# Reshaping a nanobody against an N-acetyltransferase domain

The surface this nanobody covers consists of helical stretches and an acidic loop near the start of its target, an N-acetyltransferase domain-containing protein. Every structure and binding effect described here is computed, not measured.

Target sequence: MKTIKTKQEYNEIINIRKKVFIEEQKVPQVIEIDEYEKEATHFIMYLNKEPIGCARIRFNNFAKLERIAVLKKHRRNGFGKRLTEFLIDYCHKKNIFDIHLNSQLYVADFYEKIGFKKVGEVFYEAGIKHVEMVLENP

Starting nanobody: EVQLVESGGGLVQAGGSLRLSCVASGIITDDTFLAWYRQPPGNERDWVATIYQDIIGYADSVKGRFTVSRDNAKNTLYLQMNSLEPEDTATYYCWDWDDDIWGQGTLVTVSS

The target's helices contribute K7, Y10, N11, I14, K18, I31, E37 and K38, and its loop runs from E32 to E35. Numbering is sequential along each chain, with no antibody scheme. Each step mutates the incumbent, the best nanobody so far.

## Step 1: D98L

Q: D98 sits in CDR3 of the starting design, which has no reliable pose and so no known contacts. Is predicted binding gained or reduced with D98L?

A: Reduced. Leucine trades a charge for a hydrophobic side chain, but the pose stays uncertain, so contacts offer no explanation.

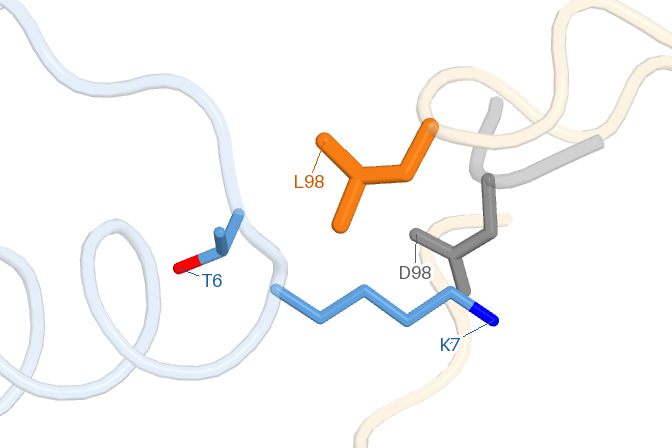
D98L near target T6 and K7, with the old side chain gray, the new one orange and target residues blue. Throughout, dashed lines are the polar contacts of just the one model drawn; a bond that most other predictions lack is treated as absent in the text.

## Step 2: Y52F and G57V

Q: Neither CDR2 residue has a defined partner yet. Claim: the Y52F/G57V variant is a better predicted binder than the incumbent. Agree or disagree?

A: Disagree; it is predicted to bind worse and still cannot be placed reliably. Either the missing hydroxyl or the less flexible backbone could be responsible.

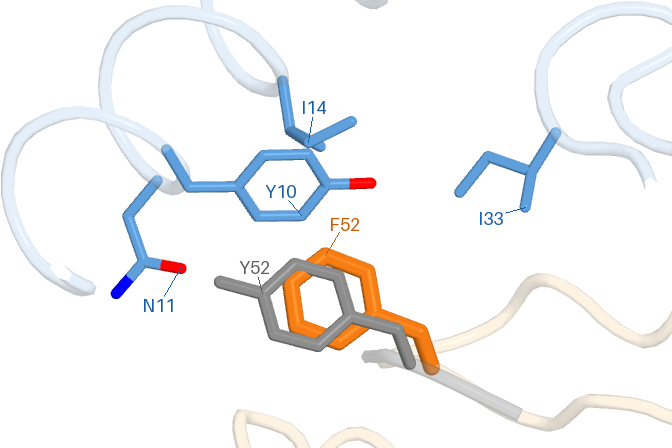
Y52F with target Y10, N11, I14 and I33.

## Step 3: I55L

Q: I55, also in CDR2, likewise has no established contacts. Is I55L harmful or helpful to predicted binding?

A: Helpful, apparently. A credible pose emerges, with L55 nestled against target I14, K18, I31 and I33. Leucine branches farther from the backbone than isoleucine, which may suit this largely hydrophobic patch. I55L joins the incumbent.

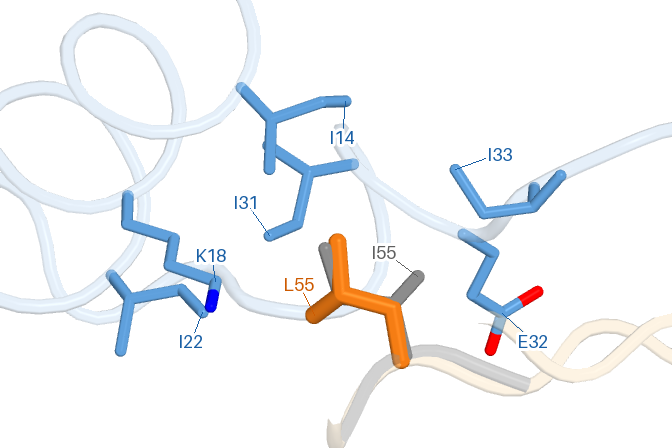
I55L with target I14, K18, I22, I31, E32 and I33.

## Step 4: I56T and W95Q

Q: I56 in CDR2 grazes target E32 and I33, while W95 in CDR3 rests on target K38. Is this binder improved by I56T with W95Q?

A: In the prediction, it appears so. T56 makes a backbone-to-backbone hydrogen bond with target I33, and Q95 only brushes K38. Binder W97 shifts from target Y10 to I33, while binder F33 leaves target I33 and E37. The backbone bond may anchor the loop, but neither mutation can be credited alone. Both carry forward.

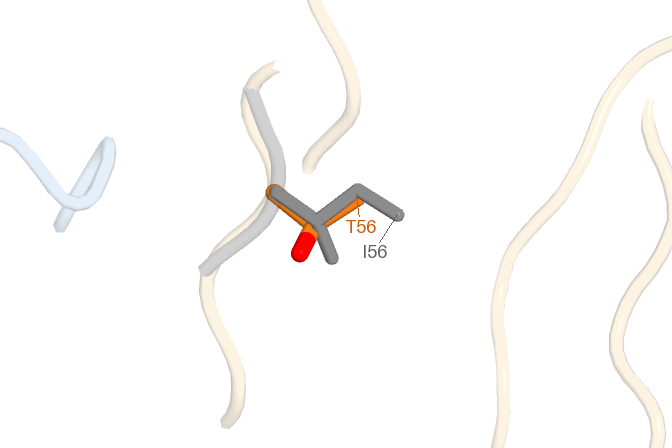
I56T, with no target residue close enough to draw.

## Step 5: F33L and T56S

Q: Binder F33 in CDR1 lies against target Y10, and T56 holds that backbone bond. Does F33L with T56S compromise recognition of the target?

A: Yes, predicted recognition is compromised. L33 finds no stable partner, and S56 merely skims target Q29, V30 and I33. Binder D31 and Y52 lose target K7, and Y52 also loses its bond to N11. New packing by binder Y52, L55 and D98 seems not to compensate. The incumbent stays.

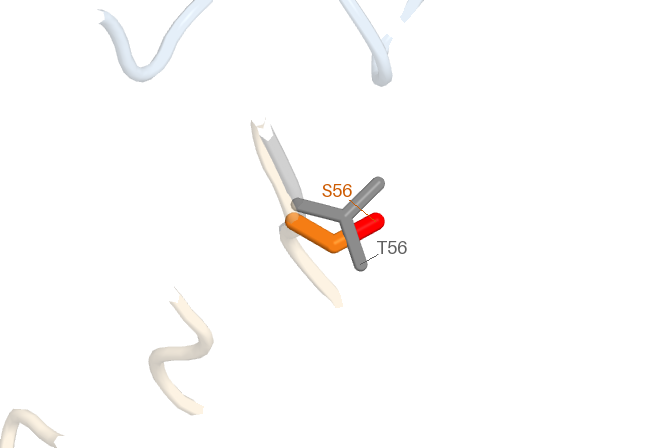
T56S, with no target residue near enough to show.

## Step 6: Y52W

Q: Binder Y52 packs against target K7 and Y10 and hydrogen-bonds to N11. Would Y52W be expected to bind better or worse than the incumbent?

A: Neither; about the same. W52 covers target Y10, N11 and I14, and binder F33 picks up K7. The broader ring plausibly offsets the lost hydrogen bond. Tyrosine is retained.

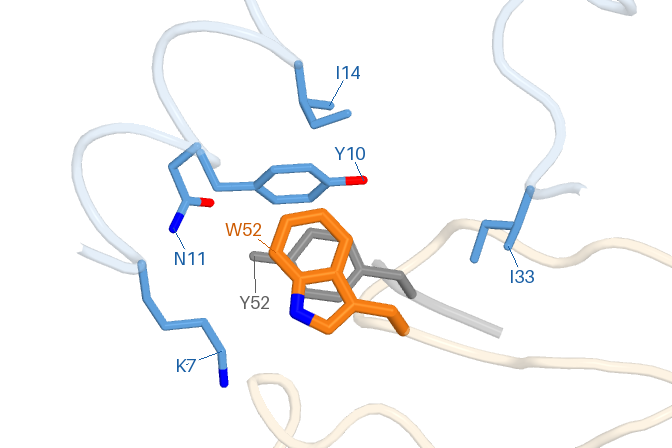
Y52W with target K7, Y10, N11, I14 and I33.

## Step 7: Y52L and D98K

Q: Y52 meets target K7, Y10 and N11, and D98 forms a salt bridge with that same K7. Is predicted binding gained or reduced with Y52L and D98K?

A: Greatly reduced, and no dependable pose remains. Leucine lacks the ring and hydroxyl, while lysine would put a positive charge beside another. Either could matter, and this pair cannot separate them.

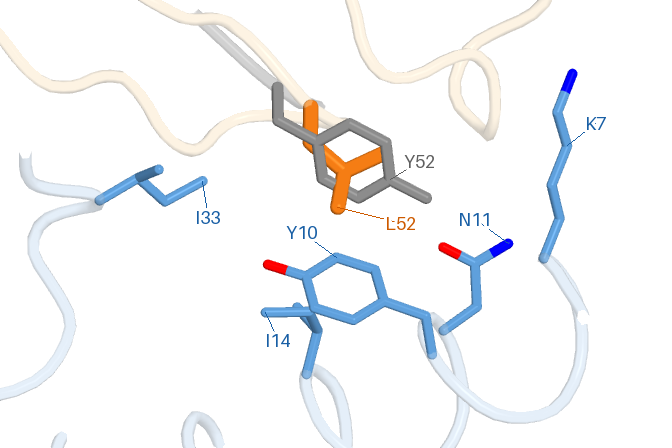
Y52L with target K7, Y10, N11, I14 and I33.

## Step 8: F33W

Q: Binder F33 leans on target Y10. Claim: the F33W variant is a better predicted binder than the incumbent. Agree or disagree?

A: Disagree; the modelled binding is worse. W33 reaches target Y10, I33 and E37, but binder W97 loses its packing on target I33. The larger ring may displace a useful neighbor, so touching more residues need not help.

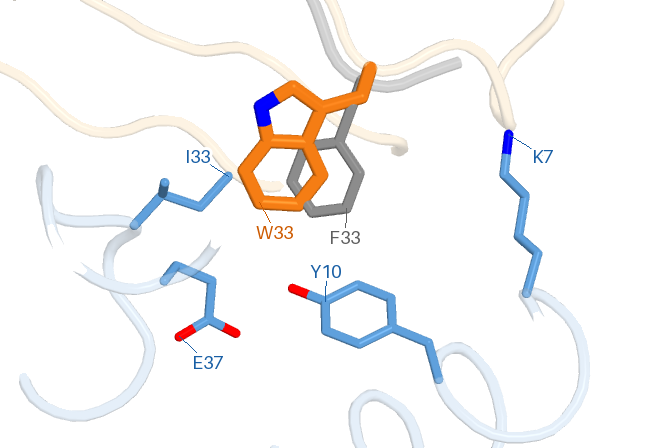
F33W with target K7, Y10, I33 and E37.

## Step 9: D99T

Q: D99 in CDR3 makes no lasting contact with the target. Is D99T harmful or helpful to predicted binding?

A: Helpful, apparently. T99 makes no lasting contact either, so the interface does not explain the gain. Removing a charge between binder D98 and D100 might ease repulsion within CDR3, though that is conjecture. D99T joins the incumbent.

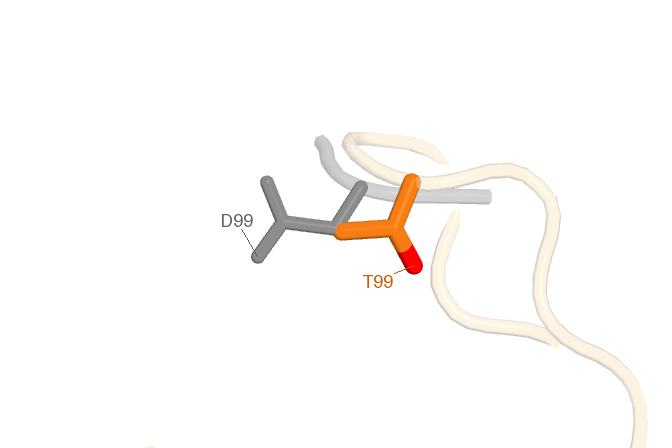
D99T, with no target residue within drawing range.

## Step 10: W97E

Q: W97 in CDR3 presses against target I33 and K38. Is this binder improved by W97E?

A: It appears not; predicted binding worsens sharply and the pose becomes unreliable. Glutamate could in principle pair with K38, but it gives up the broad ring and brings a negative charge toward target D34, E35 and E37.

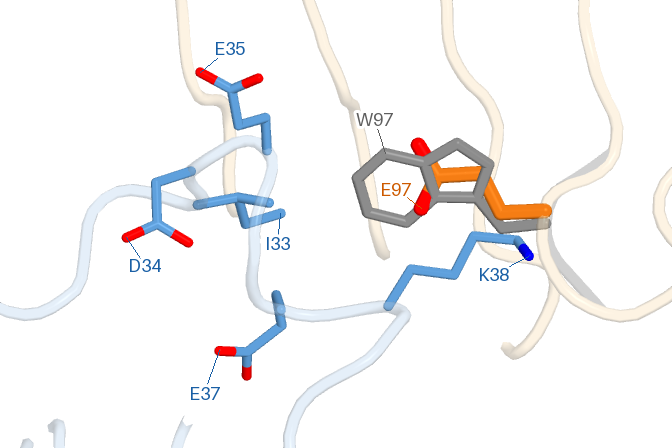
W97E laid onto the earlier design's pose, with target I33, D34, E35, E37 and K38.

## Step 11: T50W

Q: T50 in CDR2 sits against target I33. Does T50W compromise recognition of the target?

A: Yes, predicted recognition is severely compromised, and the nanobody can no longer be positioned with confidence. Binder W47, L55 and W97 already gather around target I33, so there is probably no room for another large ring.

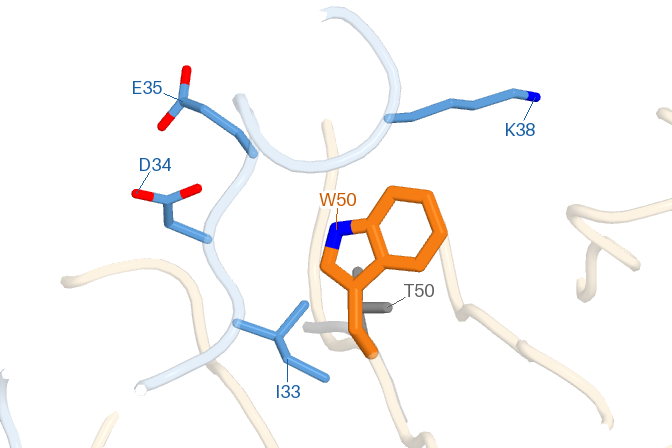
T50W with target I33, D34, E35 and K38.

## Step 12: L55I and G57S

Q: In CDR2, L55 contacts target I14, K18, I31 and I33, while G57 only just reaches I33. Would L55I with G57S be expected to bind better or worse than the incumbent?

A: Far worse. I55 keeps the same partners, and S57 packs against target I33 and hydrogen-bonds to its backbone. Binder Y52 gains target I33 and binder Q53 bonds to K18, but T56 loses its backbone bond. CDR2 may be seated less well. Step 3 casts suspicion on isoleucine, although serine could contribute too.

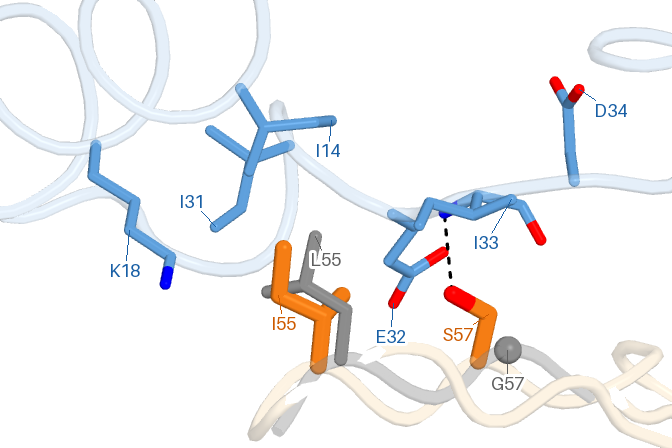
L55I and G57S with target I14, K18, I31, E32, I33 and D34.

## Step 13: Y52D

Q: Binder Y52 still lies on target K7 and Y10, bonded to N11. Is predicted binding gained or reduced with Y52D?

A: Reduced, by a wide margin. D52 forms a salt bridge with target K7, which binder F33 now also touches. However, binder D98 loses its bridge to K7, and framework K63 loses its bridge to target E32. Since tryptophan is tolerated here, the missing aromatic surface is a likely cause.

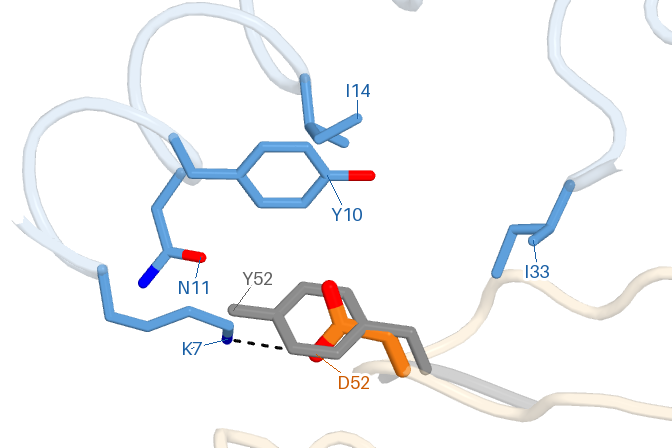
Y52D with target K7, Y10, N11, I14 and I33.

## Step 14: F33T and Y58S

Q: Binder F33 rests on target Y10, and Y58 in CDR2 lightly touches target I33. Claim: the F33T/Y58S variant is a better predicted binder than the incumbent. Agree or disagree?

A: Disagree; it is predicted to bind much worse, with no trustworthy pose. Replacing both rings with small polar groups probably removes packing, but their separate shares are unknown.

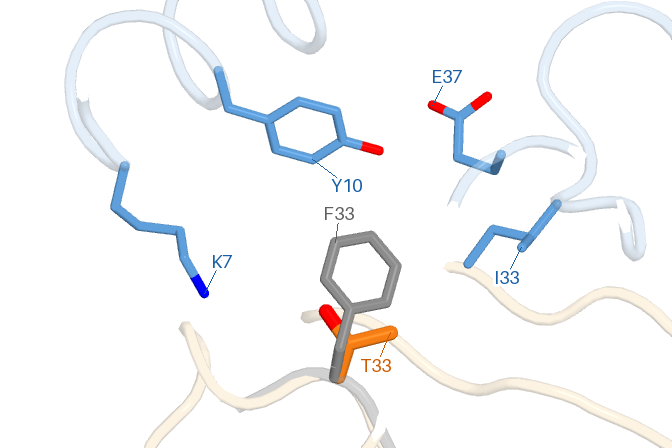
F33T laid onto the earlier design's pose, with target K7, Y10, I33 and E37.

## Step 15: W97I

Q: Binder W97 spans target I33 and K38. Is W97I harmful or helpful to predicted binding?

A: Very harmful, apparently, and the pose is again uncertain. Isoleucine is hydrophobic and uncharged, yet it fares badly, as glutamate does. The position therefore seems to need tryptophan's size and flat shape.

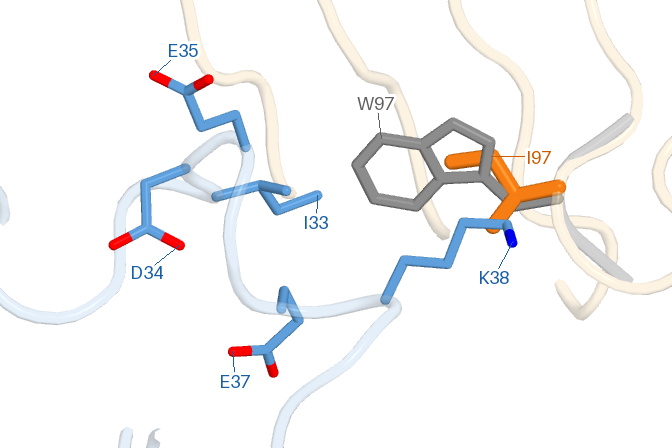
W97I laid onto the earlier design's pose, with target I33, D34, E35, E37 and K38.

## What this target wants from a binder

The best design overall comes from step 9 and carries I55L, I56T, W95Q and D99T. It is predicted to bind far better than the start, with moderate confidence in its interface.

Final nanobody: EVQLVESGGGLVQAGGSLRLSCVASGIITDDTFLAWYRQPPGNERDWVATIYQDLTGYADSVKGRFTVSRDNAKNTLYLQMNSLEPEDTATYYCQDWDTDIWGQGTLVTVSS

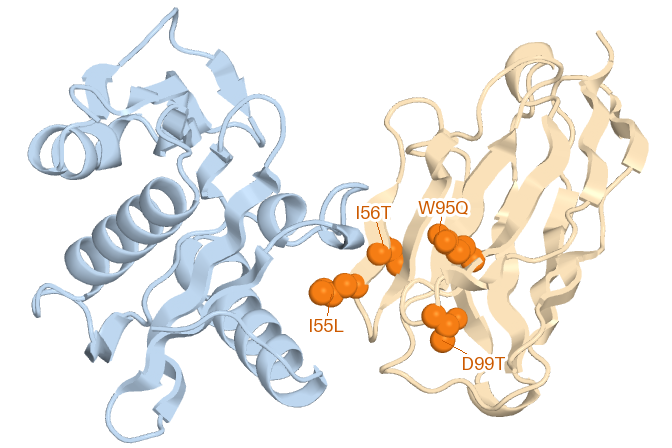
The whole final complex, with the target pale blue, the binder pale orange and side chains that differ from the start as orange spheres.

The predictions favor a close fit around target I33. On the binder, that means leucine at 55, tryptophan at 97 and a compact residue at 50, with framework W47 alongside and a backbone hydrogen bond from T56. Against the target helix bearing Y10, they favor phenylalanine at binder position 33 and tyrosine or tryptophan at 52.

Polar contacts complete the modelled interface. Binder D54, D98 and D100 pair with target K18, K7 and K38 respectively, and binder K63 with target E32. Binder Q53 hydrogen-bonds to target N11, and the backbone of binder D31 to target K7. None of these is tested alone in a reliably placed design. Away from direct contact, threonine is preferred over aspartate at binder position 99.

The predictions argue against tryptophan at binder positions 33 or 50, against shrinking W97, and against trading the ring at 52 for a charge. A new contact seems worth little when it unseats those already in place.